# Mutating a nanobody against a HigA family antidote

The target was the addiction module HigA family antidote from an unclassified Janthinobacterium.

Target sequence: MSRQHNPPYPGEVIREFLGEMTIPDAATRLGVDHVTLQQVITGAVRISHDMALRLGDVFGTSSEIWSEMQLQFDLYQVGKIKHPKN

Starting nanobody, numbered sequentially along the chain: QVQLVESGGGLVQVGGSLRLSCVVSGSISKRSRQGWYRQAPGKRREMVADILSYGFILYAGSVKGRFTISRDNAKKTSYLQMNNVKPEDTGVYYCRLLKSGNYWGQGTQVTVSS

All structures and changes in binding described here were computed predictions, and none was checked by experiment.

(1) The first candidate combined S32N and R33T in CDR1 with F56Y in CDR2, and it ranked better than the starting design. R33 had rested against target F17, whereas the shorter T33 made a hydrogen bond to target E16, whose carboxylate is a natural partner for a hydroxyl. Y56 kept the old ring's contact with target P8 but lost the one with Q4. Position 32 made no lasting contact as either residue. In CDR3, L98 now met target F17 and G19, and S100 met target E20. These new contacts may explain the gain, although no single mutation could be credited. All three were carried forward as the baseline.

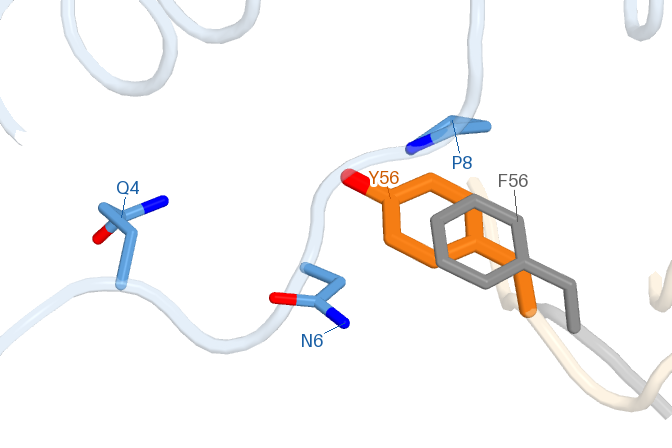
F56Y is shown near target Q4, N6 and P8, with the old side chain in gray, the new one in orange and target residues in blue. Throughout, dashed lines are the polar contacts of just the one model drawn; only those that persist from model to model count as bonds in the text.

(2) Q34M in CDR1, Y54A in CDR2, and L98I and S100R in CDR3 together left the ranking about the same. R100 added a salt bridge and a backbone hydrogen bond to the existing contact with target E20. On the other hand, A54 gave up the tyrosine's contact with target P8, and I98 only grazed target E16, F17 and G19, where leucine had sat against the latter two. Position 34 stayed out of the interface. The gains and losses may have cancelled, and the baseline was unchanged.

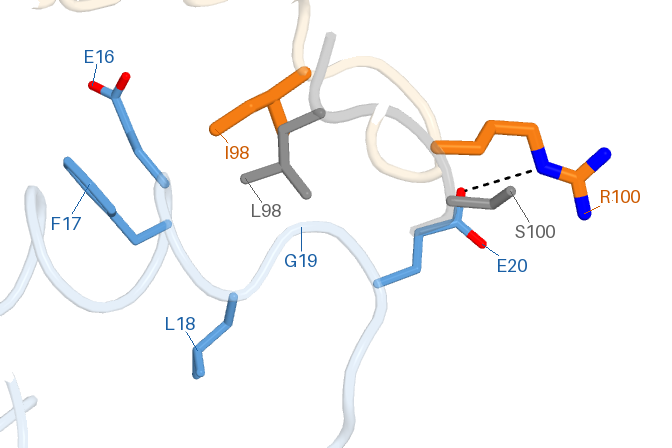
L98I and S100R are shown with target E16, F17, L18, G19 and E20.

(3) With Y54R, Y56F and L58Y, all in CDR2, the design ranked worse. R54 exchanged contact with target P8 for a salt bridge to E12, and F56 touched target Q4 as well as P8. L58 had lain against target F17 and M69, but the bulkier Y58 met I65 and M69 instead. Framework R44 also lost its hydrogen bond to the backbone of target D57. The new salt bridge may not have made up for the lost nonpolar contacts at P8 and F17. None of these mutations was kept.

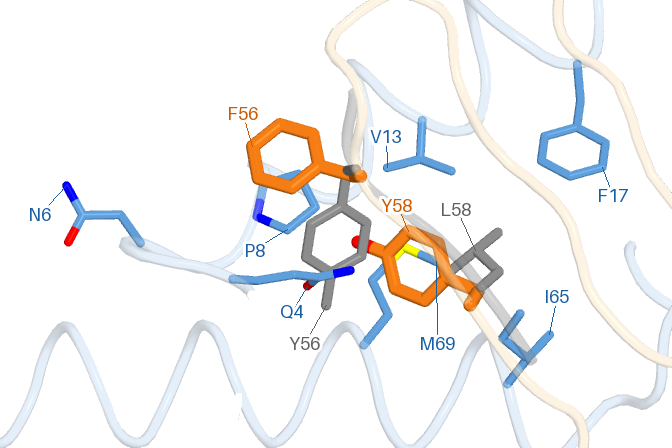
L58Y and Y56F are shown with target Q4, N6, P8, V13, F17, I65 and M69.

(4) The next candidate carried L52V in CDR2 and L98K, S100K and N102E in CDR3, and it ranked better. The smaller V52 touched target E16, where leucine had touched V13. K98 kept contact with target F17 and reached F59 in place of G19, a reminder that lysine's long hydrocarbon stem can lie against aromatic rings. K100 stayed beside target E20, where a positive charge was plausibly welcome, and position 102 remained out of contact.

Elsewhere, binder R31 settled against target R15 and E16, despite sharing R15's charge. Hydrogen bonds were lost from binder T33 to target E16, from R44 to target D57 and from M47 to target G60. With so much changing, the gain could not be assigned to one mutation. All four entered the baseline.

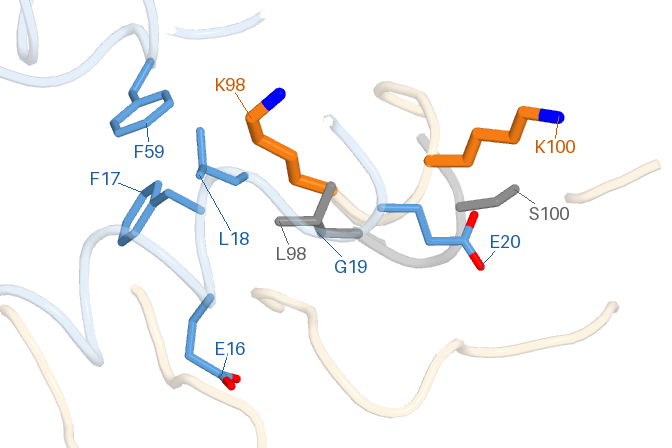
L98K and S100K are shown with target E16, F17, L18, G19, E20 and F59.

(5) R31K, alone in CDR1, ranked far worse. Arginine had lain against target R15, E16 and G19, while the lysine candidate could not be placed reliably on the target. Since both residues are positive, charge alone was apparently insufficient. Arginine's reach and flat guanidinium group may have mattered, and the baseline retained it.

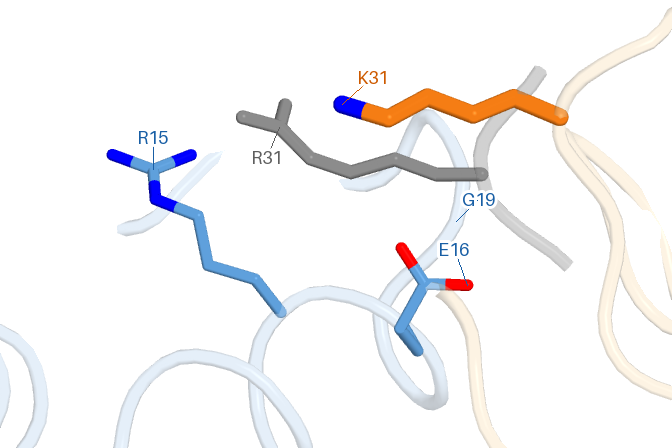
R31K, laid onto the earlier design's pose, is shown with target R15, E16 and G19.

(6) The CDR2 mutation S53D also ranked far worse. S53 had hydrogen-bonded to target E16 through both backbone and side chain, and with aspartate no dependable binding arrangement emerged. A likely reason was that a small hydrogen-bond donor had been replaced by a negative charge facing another negative charge. Serine stayed.

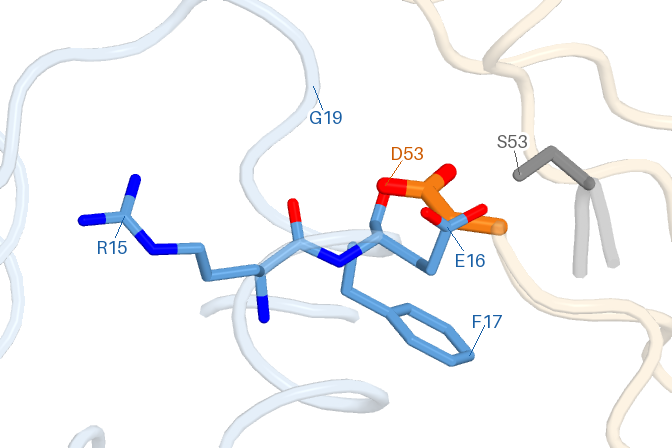
S53D, laid onto the earlier design's pose, is shown with target R15, E16, F17 and G19.

(7) Y54Q in CDR2 gave a far worse ranking and was dropped. In this baseline the tyrosine lay against both target P8 and E16, whereas glutamine merely brushed E16. Binder R31 also lost its contacts with target R15 and E16. Framework R44 regained its hydrogen bond and salt bridge to target D57, and M47 its backbone bond to target G60, without rescuing the design. The ring may have helped hold CDR1 and CDR2 against the target.

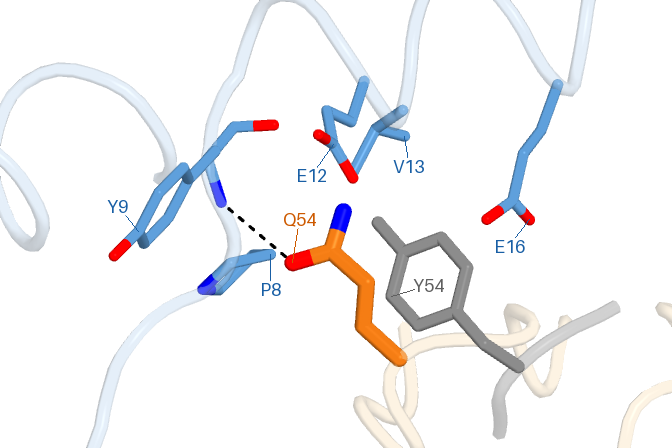
Y54Q is shown with target P8, Y9, E12, V13 and E16.

(8) S29N and T33S in CDR1, combined with Y54A in CDR2, ranked far worse. N29 lost serine's faint contact with target E20. T33 had rested against target E16 and F17, but S33, a methyl group smaller, only skimmed E16. A54 made no lasting contact. The nanobody shifted, again losing the R31 contacts and recovering the framework bonds to target D57 and G60.

Y54A had been tolerated in candidate 2, when the tyrosine touched only P8. The ring may have become more important once it also met E16, though the accompanying mutations differed too. The baseline stood.

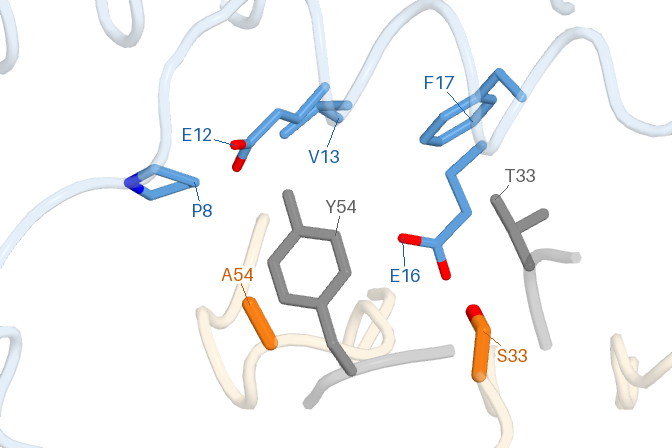
Y54A and T33S are shown with target P8, E12, V13, E16 and F17.

(9) Y54E, tried alone, ranked far worse. The tyrosine's contacts with target P8 and E16 gave way to a complex too uncertain to interpret. Glutamate removed the ring, as glutamine had, and probably added repulsion from target E12 and E16. Y54 was retained.

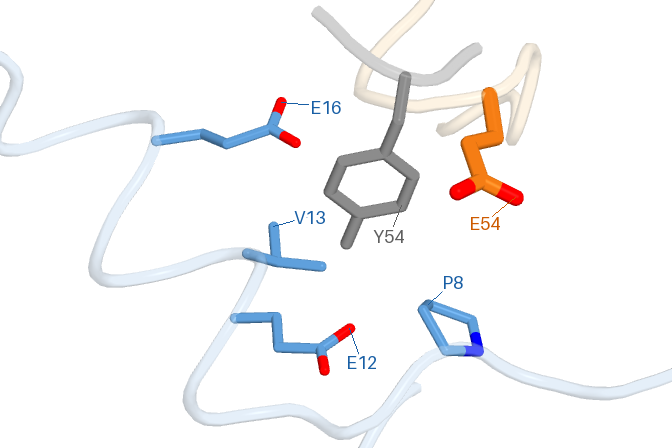
Y54E is shown with target P8, E12, V13 and E16.

(10) With I57T in CDR2, the candidate ranked far better. The backbone of I57 had bonded to target Q4 in the starting design, but by this stage neither isoleucine nor threonine held a contact with the target. The contacts therefore did not explain the result. Threonine keeps isoleucine's branched shape while being more polar, so an effect on the loop itself was conceivable. I57T joined the baseline.

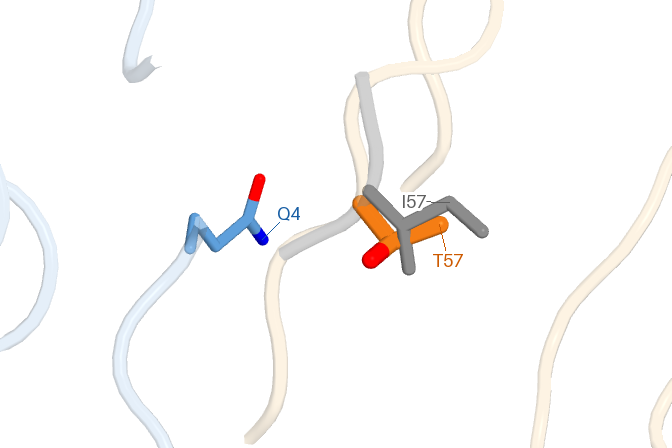
I57T is shown with target Q4.

(11) T33S in CDR1 with S53R and Y59D in CDR2 ranked far worse. In the baseline, T33 touched target E16 and F17, S53 hydrogen-bonded to E16, and Y59 lightly touched target I65. The candidate had no trustworthy placement. Arginine complemented E16 in charge but may have been too large for the serine's site, although either of the other mutations could have been responsible. All were discarded.

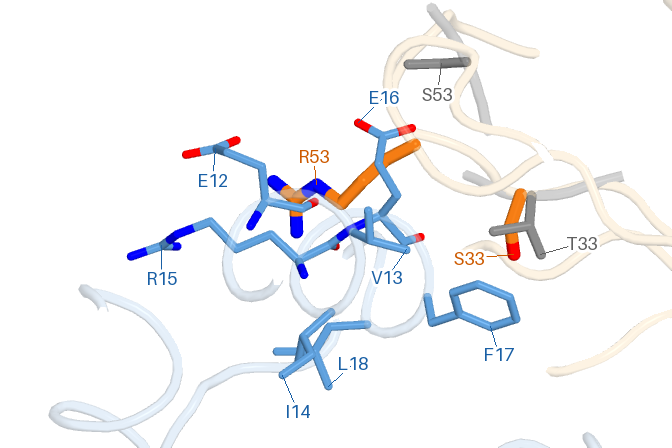
S53R and T33S, laid onto the earlier design's pose, are shown with target E12, V13, I14, R15, E16, F17 and L18.

(12) A far worse ranking followed R31Y and N32Y in CDR1, Y56I in CDR2 and R96H in CDR3. All four original residues touched the target in this baseline. R31 made a salt bridge to target E12 alongside its earlier contacts, and the backbone of N32 bonded to target E16. Y56 lay against target P8 and V13, and R96 bonded to the backbone of target F59. The mutated complex could not be modelled with confidence. Losing both arginines and a well-placed ring was a plausible cause, but the effects could not be separated. The baseline was kept.

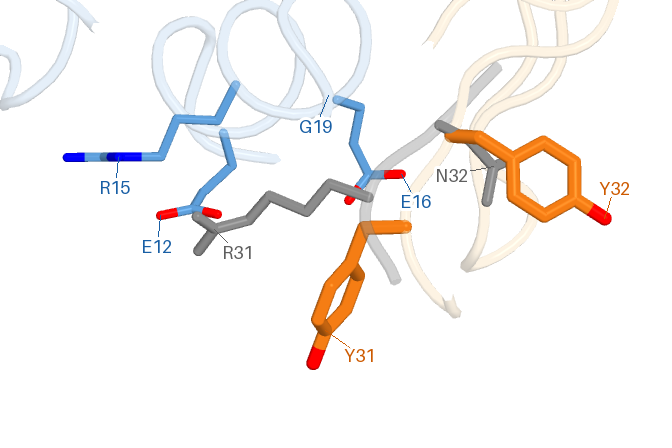
R31Y and N32Y, laid onto the earlier design's pose, are shown with target E12, R15, E16 and G19.

(13) N32V and T33N in CDR1, together with D50K and Y56R in CDR2, ranked far worse and were not adopted. The original residues had met target E16 (N32 and T33), F17 (T33 and D50), and P8 and V13 (Y56). The prediction offered no reliable arrangement for their replacements. Long, positive side chains at 50 and 56 may have suited these nonpolar target residues poorly, but neither was tested alone.

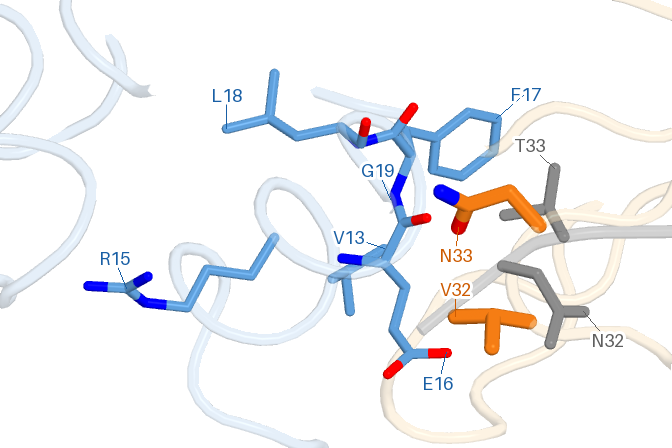
T33N and N32V, laid onto the earlier design's pose, are shown with target V13, R15, E16, F17, L18 and G19.

(14) The candidate with N32Q in CDR1, S53K in CDR2 and K98L in CDR3 ranked far worse. K53 kept the backbone hydrogen bond to target E16 and formed a salt bridge with it. However, Q32 lost its bond to E16, and L98 touched target F17 without reaching F59. Binder S29 also left target E20, and R31 left target R15. As in candidate 3, a new salt bridge did not ensure a better ranking, perhaps because the surrounding fit loosened. The baseline remained.

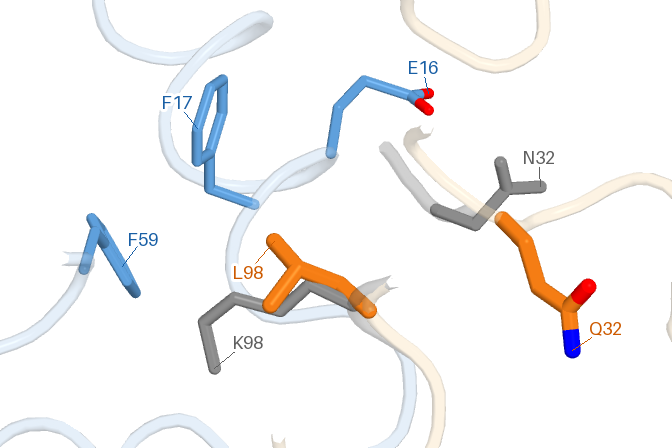
K98L and N32Q are shown with target E16, F17 and F59.

(15) V52F and Y56H in CDR2, with K98Y in CDR3, ranked far worse. V52 had touched target E16, Y56 had met P8 and V13, and K98 had lain against F17 and F59. How the candidate would sit on the target was left uncertain. Rigid rings at 52 and 98 may have crowded the interface, while histidine offered less nonpolar surface at 56. None was carried forward.

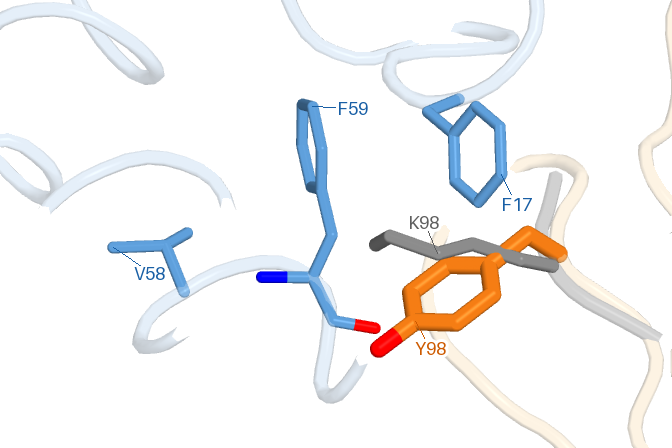
K98Y, laid onto the earlier design's pose, is shown with target F17, V58 and F59.

(16) S29A in CDR1 ranked about the same. Alanine touched target E20 as serine had, and binder K100 gained a contact with target M21. The serine hydroxyl thus seemed to contribute little, and the baseline was left as it was.

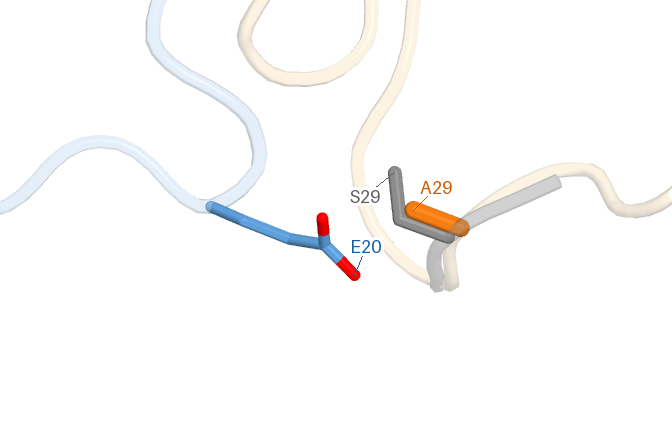
S29A is shown with target E20.

The best design was candidate 10, which carried S32N, R33T, L52V, F56Y, I57T, L98K, S100K and N102E. It ranked far better than the start, and its interface was predicted with confidence.

Final sequence: QVQLVESGGGLVQVGGSLRLSCVVSGSISKRNTQGWYRQAPGKRREMVADIVSYGYTLYAGSVKGRFTISRDNAKKTSYLQMNNVKPEDTGVYYCRLKKKGEYWGQGTQVTVSS

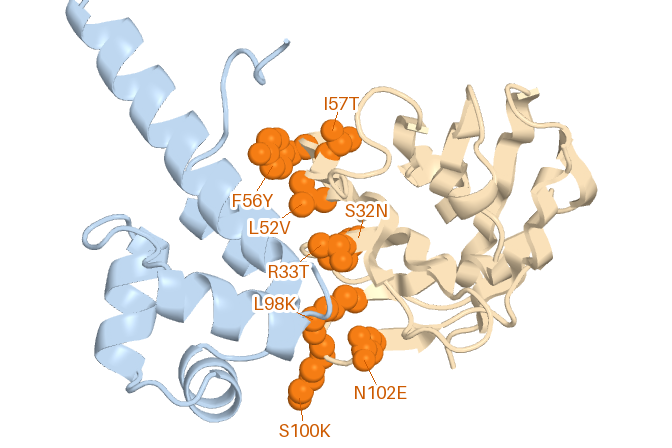
The whole final complex is shown with the target in pale blue, the binder in pale orange and the side chains that differ from the start as orange spheres.

The predictions favored a binder fitted closely around target E16 and F17, on a helix. E16 took hydrogen bonds from binder S53 and the backbone of N32, with T33 and V52 close beside it. Single mutations gave the clearest support to a small hydroxyl at 53, an aromatic ring at 54 against target P8 and E16, and arginine at 31 near target E12 and R15. Threonine at 57 was strongly favored over isoleucine for reasons the contacts did not reveal, while 29 accepted serine or alanine.

Other preferences rested on grouped mutations or on the final model. Y56 covered target P8 and V13, and L58 and framework M47 supplied nonpolar surface near target I65, with L58 also meeting F17 and M69. In CDR3, K98 lay against target F17 and F59, R96 bonded to the F59 backbone, K99 paired with the backbone of target G19 and E20, and K100 sat beside E20.

The predictions argued against acidic residues at 53 or 54, lysine at 31, and removing the ring at 54 once it met E16. Less directly, they discouraged bulky replacements at 52 and 53, and salt bridges gained at the expense of neighboring contacts.